# Side-chain substitutions in a minibinder against a NUDIX hydrolase

The target was a NUDIX hydrolase from a Gemmatimonadota bacterium.

Target sequence: MSRRRNLSGTADARDGRNPRPSPRVERSAGGVVVRPLGGSWHALLIRDPYGKWSLPKGHIEGGESLREAALREVEEETGIRPEVVGPKIDTVDWTFRKDDETVHKFCTFFLMRSRNGEPVPQTEEGITACTWLPMPDAASRVAYADTRNVVLRAGDKIAEAGW

Starting binder: MSEEERERLRLYYGAFAVMLNALSDEDESEALEEFAEAMARGEDPLDFLIKLAERYPDNPALRRAFDDFLREYRRRQ

Co-folded model of the target and the binder:
Amino acid sequence: MSRRRNLSGTADARDGRNPRPSPRVERSAGGVVVRPLGGSWHALLIRDPYGKWSLPKGHIEGGESLREAALREVEEETGIRPEVVGPKIDTVDWTFRKDDETVHKFCTFFLMRSRNGEPVPQTEEGITACTWLPMPDAASRVAYADTRNVVLRAGDKIAEAGW
Amino acid sequence: MSEEERERLRLYYGAFAVMLNALSDEDESEALEEFAEAMARGEDPLDFLIKLAERYPDNPALRRAFDDFLREYRRRQ
């Protein structure tokens, strides 16, 4: 139970005398990796062990910037070494439960350009497939709405820049 | 935790995500780290968001994000 502070308010009464544990916060970064194929831009998607398609991403390690973490995770999961282009696309967040614990995750995505190299799904990272899809198809294929919005925004940035 | 508490936390964390999008990559990285530490030690998320908004007084997008959160927060009280 929280009370409004410095905002005028109603006292909120309840419930558990000890402070409740705050949700665990996780921080991640990843990328929309794009490559021109067959006359259009394609985004790189990965598939997890449960068959869900998403963007390459993972936890930030000590001492890394968000860009460094995003680049490292793309390479670790797919073998691709792209270039980050411009500022971040978006930071998205999720809440989920794990072992009776609430976890709140933040993930920052960058637009990345790849020119060559064949992606290889890194199974030791839990990646079961990699594929290139045209941007609209990639947006349709990803499992989560927030991730879909990131792919759509990446497409908008490409169009605005005249790529 | 109760469903009401989950909804309240979602409001705070959603507001924080919007505020993060108003920051540079470097400022975002610092704010995320500080937020994770503050939550781990049990700091009130509202207090954290207030301090974050005060830290960047000349950032209009951040001010808008925080003001939108405050309107929703007050409406739920």

All structures and binding effects here were model predictions, and experiments might show something different.

## 1. R6->L and L9->R

In the binder's first helix, R6 had no lasting target contact and L9 rested against target P23. The mutant was predicted to bind on par with the starting design, which remained the baseline. R9 still reached P23 and L6 grazed target T95 and T102, while binder L20 left target F106.

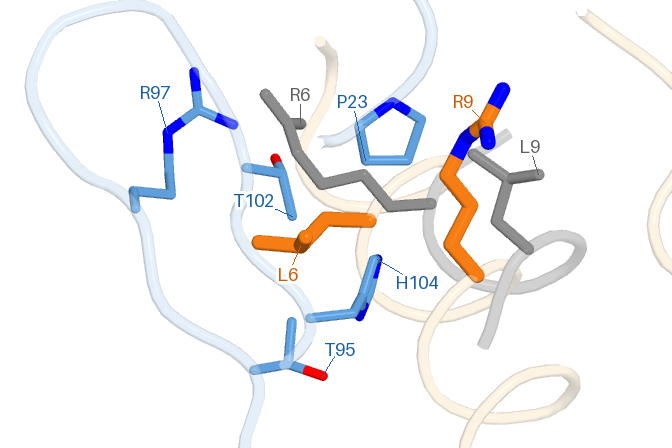
R6->L and L9->R near target P23, T95 and T102, with old side chains gray, new ones orange and target residues blue. The close-ups each come from a single predicted structure, whose polar contacts are dashed; only those that persist from model to model count as bonds in the text.

## 2. R10->I and S29->Q

Binder R10 had no regular partner, while S29 in helix 2 lay against target L66. Predicted binding went up, and this became the baseline. Q29 added contact with target S65 and hydrogen-bonded to the L66 backbone, and binder D25 gained a salt bridge to target K88. Glutamine's longer reach probably helped, though I10, which found no partner, was not tested separately.

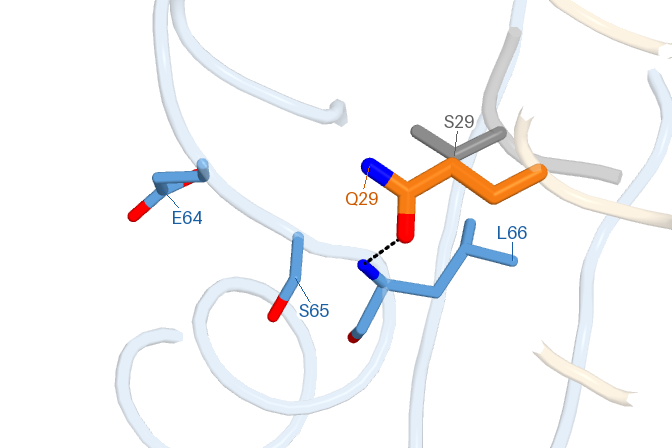
S29->Q beside target E64, S65 and L66.

## 3. R8->T and E33->Y

Binder R8 made no consistent target contact, but E33 formed a salt bridge with target R27. The pair weakened predicted binding sharply and was dropped. No reliable complex emerged. Tyrosine could not supply that salt bridge, and threonine suits helices poorly, so either may have been responsible.

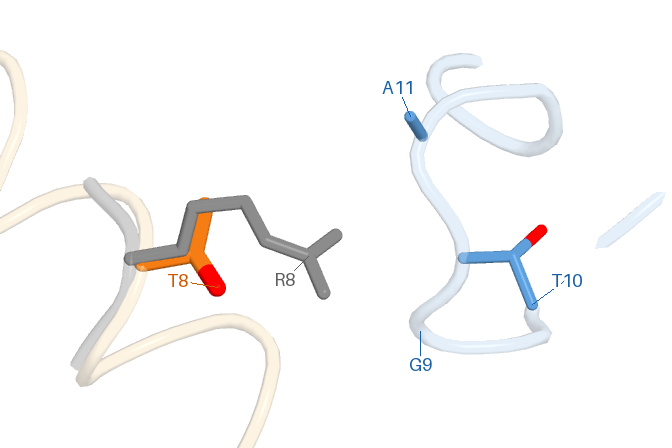
R8->T laid onto the earlier pose, near target G9, T10 and A11.

## 4. S2->T

Binder S2 sat at the N-terminus without a target partner. The mutant was expected to bind about as well as the baseline, which was retained. T2 found no partner either.

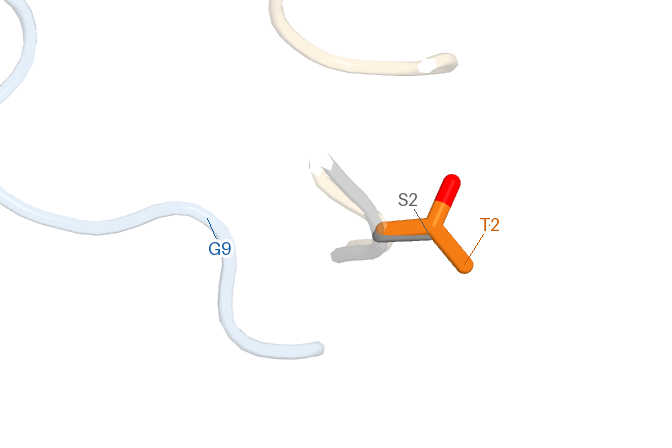
S2->T near target G9, with the old binder laid onto the new pose.

## 5. V18->A

Binder V18, in helix 1, did not engage the target. Computed binding went down, so valine stayed. A18 also made no contact, while binder L20 traded target F106 for a backbone hydrogen bond to target K88. The smaller side chain may have loosened the binder's own packing.

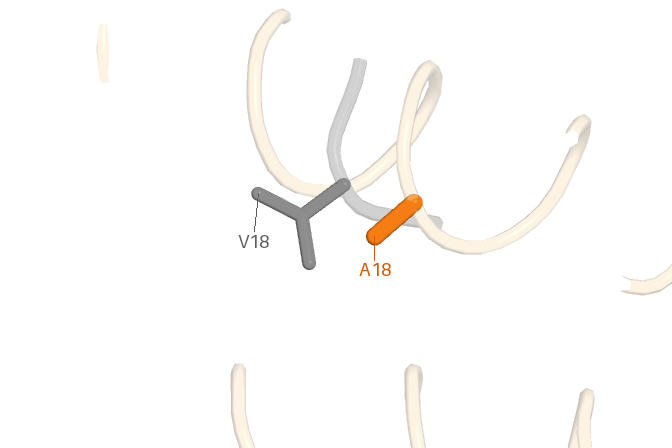
V18->A, with no target residue close enough to draw.

## 6. M1->L and L20->F

Binder M1 grazed target P21, and L20 leaned on target F106. These substitutions greatly weakened modelled binding and were discarded. L1 had no partner, and F20 still met F106, but the binder repositioned. The bulkier ring may have fitted poorly, though its effect was not isolated.

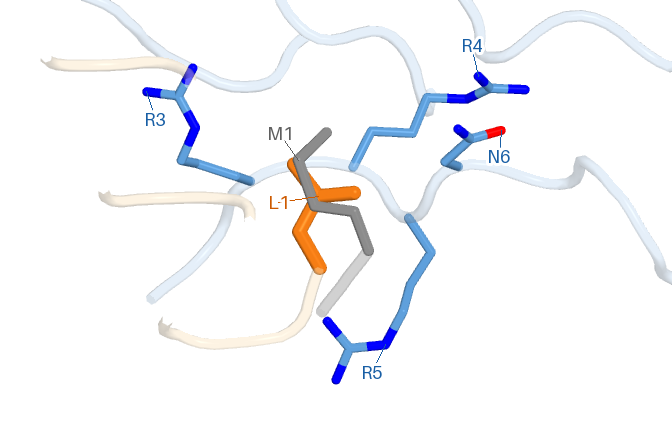
M1->L near target R3, R4, R5 and N6, with the old binder laid onto the new pose.

## 7. L9->E, D44->A and E72->L

Binder L9 touched target P23, while D44 in a loop and E72 in helix 4 had no target partners. The mutant was predicted to bind more strongly and became the baseline. E9 now lay against target H104, and binder Y13 and I10 picked up target F106 and R5, respectively. A44 and L72 made no contacts. The reseating of helix 1 may have helped, but no single substitution could be credited.

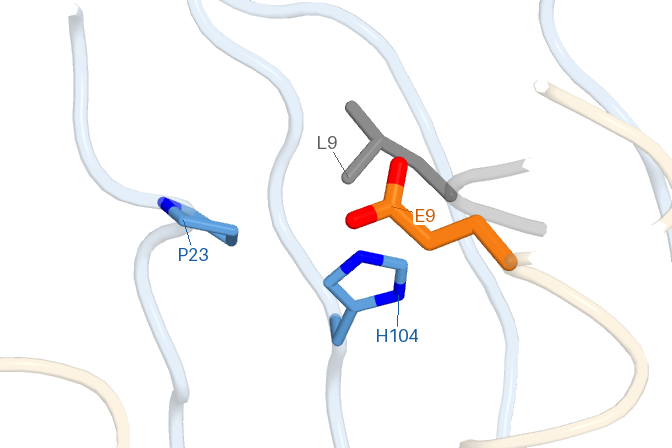
L9->E beside target P23 and H104.

## 8. A15->G and A44->D

Neither A15 in the binder's first helix nor A44 contacted the target. Predicted binding fell steeply, and both alanines were kept. The replacements made no contacts either, but the binder moved and its I10 lost target R5. Glycine may have destabilized the helix, although the restored D44 could also have contributed.

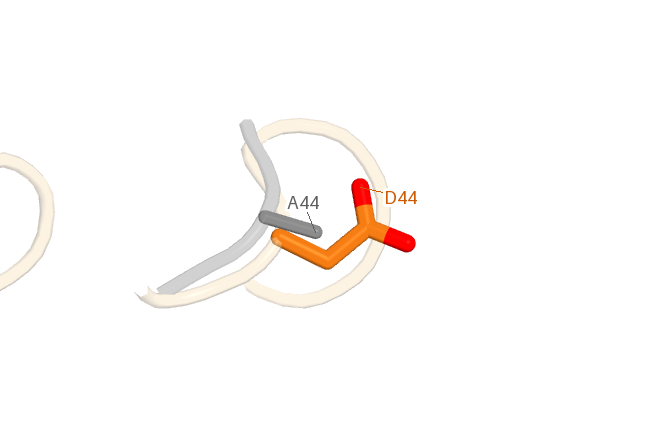
A44->D, with no target residue within drawing range.

## 9. R6->M and N21->Y

Binder R6 brushed target L7, while N21 hydrogen-bonded to target D90 and the T91 backbone. The pair badly weakened computed binding and was rejected. The binder could not be placed with confidence. I suspect N21->Y, since a large ring could hardly reproduce the bonds of a compact amide.

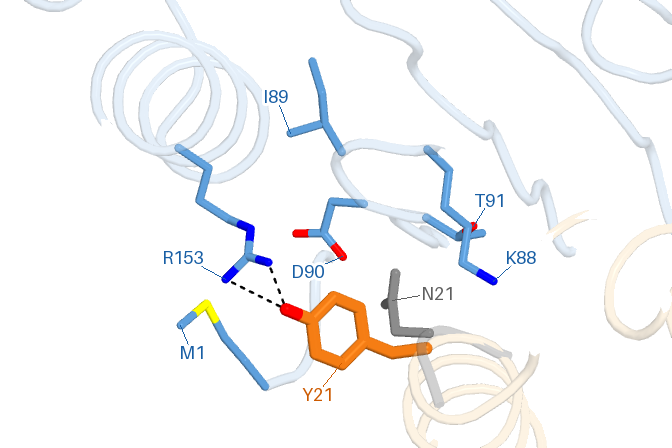
N21->Y near target K88, I89, D90 and T91.

## 10. E9->L, F16->I and L32->E

Binder E9 touched target H104, F16 and L32 both met target F106, and L32 also lay along target R27. The mutant was expected to bind far more weakly, leaving the baseline in place. It had no dependable docked structure. Leucine had been tolerated at position 9 before, so the likelier problem was removing an aromatic ring and adding a charge beside F106.

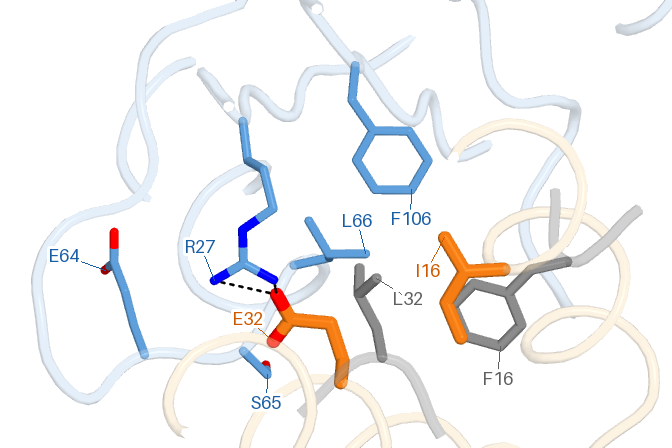
L32->E and F16->I near target R27, L66 and F106.

## 11. E28->L

Binder E28, in helix 2, touched target L66, formed a salt bridge with K88 and hydrogen-bonded to T91 and T108. Modelled binding dropped sharply, so glutamate stayed. L28 still touched L66 and K88 but made none of the polar bonds, and binder A17 came away from target D93 and F106. The carboxylate apparently anchored the binder in a way that leucine could not.

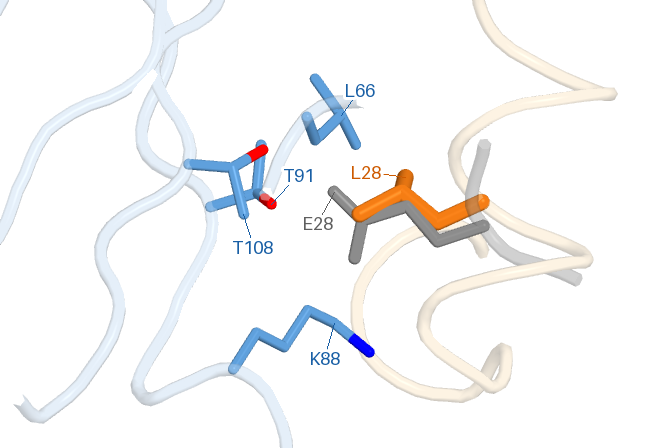
E28->L among target L66, K88, T91 and T108.

## 12. Y13->I and G14->A

Binder Y13 rested on target H104 and F106, and G14 skimmed target R3 and D93. The pair weakened predicted binding and was not kept. I13 retained both partners and A14 had none, but the binder shifted and its D25 lost the salt bridge to target K88. Either losing the ring or adding a methyl could have disturbed the fit.

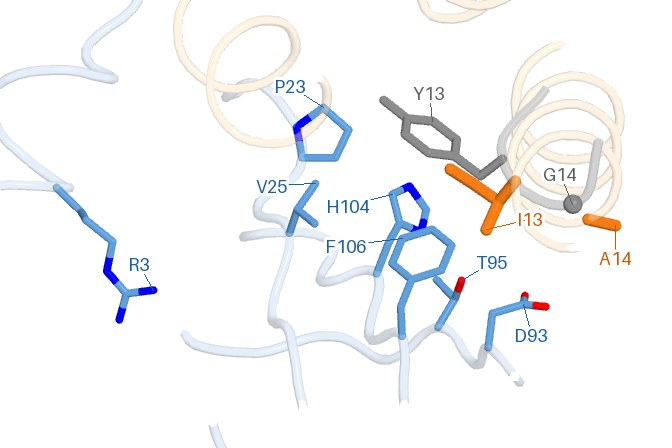
Y13->I and G14->A near target R3, D93, H104 and F106.

## 13. A17->E

Binder A17, in helix 1, nestled against target D93 and F106. The mutant was predicted to bind much more weakly and was dropped. E17 touched target V92 and hydrogen-bonded to the D93 backbone, but it lost F106 and put its negative charge beside D93's. Repulsion and extra bulk probably outweighed the new bond.

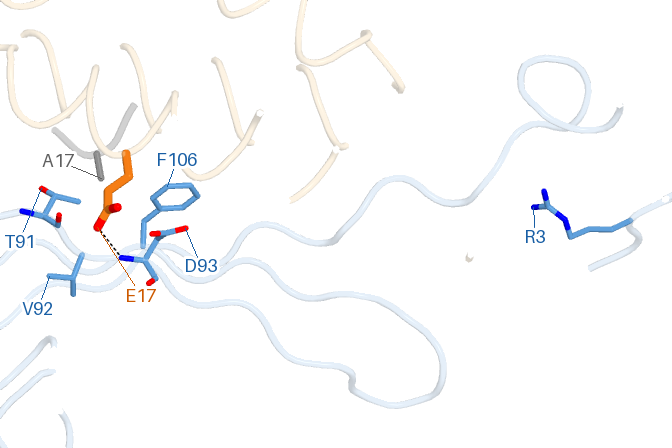
A17->E near target V92, D93 and F106.

## 14. R6->L

Binder R6 only brushed target L7. Computed binding rose, making this the baseline. L6 had no lasting partner, and binder I10 lost target R5 as the binder shifted, so the contacts did not explain the gain.

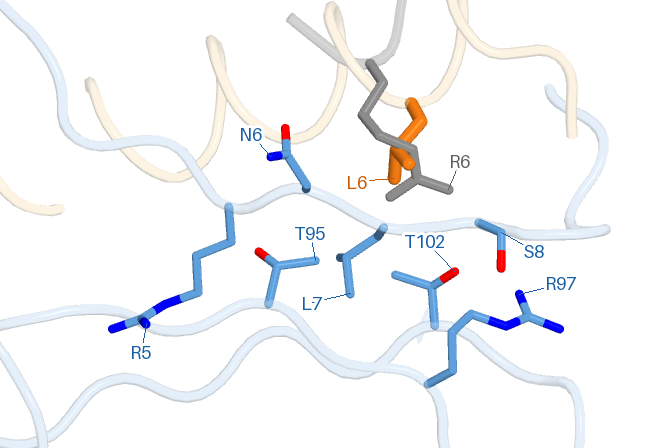
R6->L near target R5, L7, T95 and T102.

## 15. S2->T and E9->R

Binder S2 had no partner, while E9 touched target P23 and hydrogen-bonded to H104. The pair strengthened predicted binding and became the baseline. R9 hydrogen-bonded to target S22, binder L6 settled against target P23, and binder Y13 bonded to the P23 backbone. T2 made no contact and had been neutral earlier, so arginine was the likelier cause. Yet L6 with R9 had brought no gain in mutant 1, suggesting that their value depended on the other substitutions.

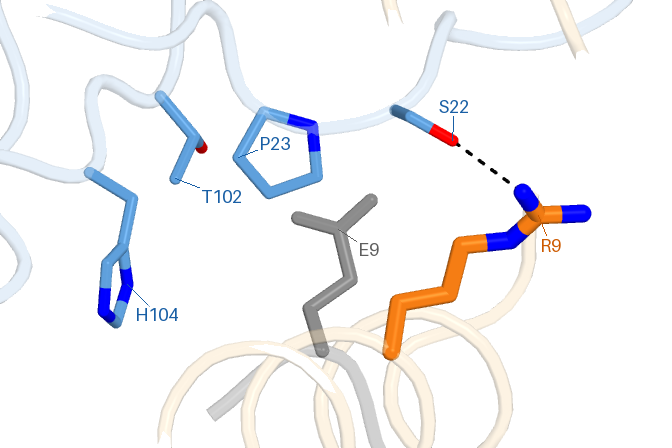
E9->R near target S22, P23 and H104.

## 16. E28->L and L72->E

Binder E28 still touched target L66 and bonded to K88, T91 and T108, while L72 had no target contact. The mutant was expected to bind far more weakly and was discarded. No trustworthy binding arrangement was found. As in mutant 11, losing the carboxylate was probably enough, which left the effect of E72 unresolved.

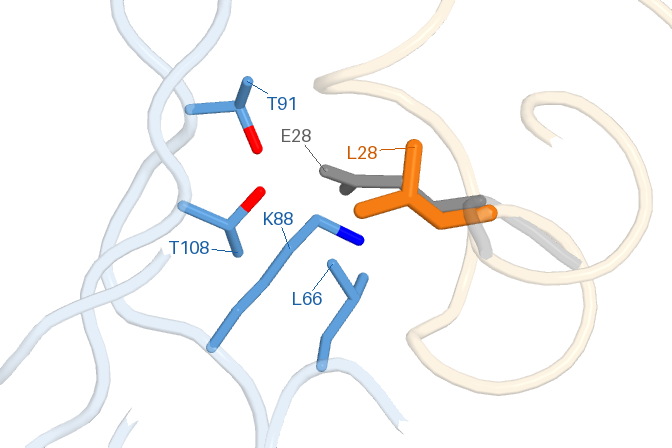
E28->L laid onto the earlier pose, among target L66, K88, T91 and T108.

## 17. L11->F, V18->A and I50->R

Binder L11 and V18 in helix 1 and I50 in helix 3 had no target partners. Predicted binding declined, and the baseline stood. The replacements made no contacts, but binder D25 lost target P87 and its salt bridge to K88. Altered packing within the binder was a plausible cause, consistent with V18->A alone in mutant 5.

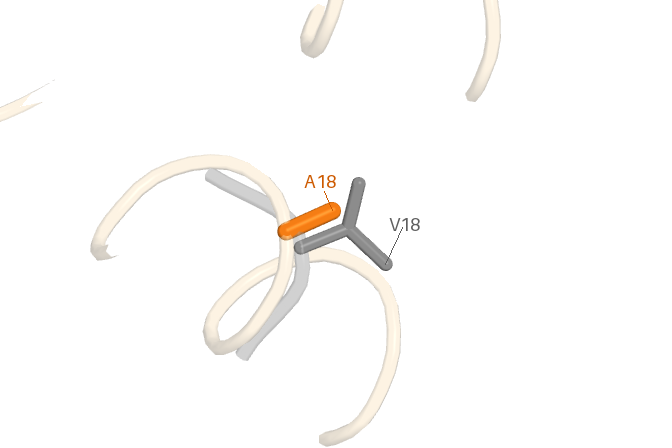
V18->A, with no target residue near enough to show.

## The final design and what the target favored

Mutant 15 was the best design, with far stronger predicted binding than the start and a confidently modelled interface. It carried S2->T, R6->L, L9->R, R10->I, S29->Q, D44->A and E72->L.

Final binder: MTEEELERRILYYGAFAVMLNALSDEDEQEALEEFAEAMARGEAPLDFLIKLAERYPDNPALRRAFDDFLRLYRRRQ

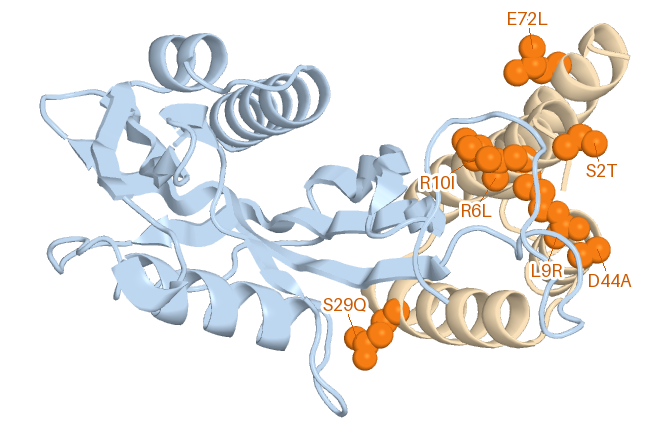
The final complex, with the target pale blue, the binder pale orange and side chains that differ from the start as orange spheres.

The predictions favored hydrophobic cover over target F106, supplied by binder Y13, F16, A17, L20, L32 and F35, with F35, A36 and M39 covering target V25. Beside that patch they favored precise polar partners: binder E28 for target K88, T91 and T108, N21 for target D90 and T91, and D25 for target R67 and K88. At the edges, binder Q29 reached the target backbone at E64 and L66, while L6 and R9 suited target P23 and S22 in the final background.

The clearest things to avoid were leucine in place of binder E28, a long acidic residue at binder position 17 beside target D93, and trimming binder V18 to alanine. Mutants with several substitutions also argued, less conclusively, against bulky rings at binder positions 20 and 21, glycine at 15, charge at 32, and giving up F16 or E33.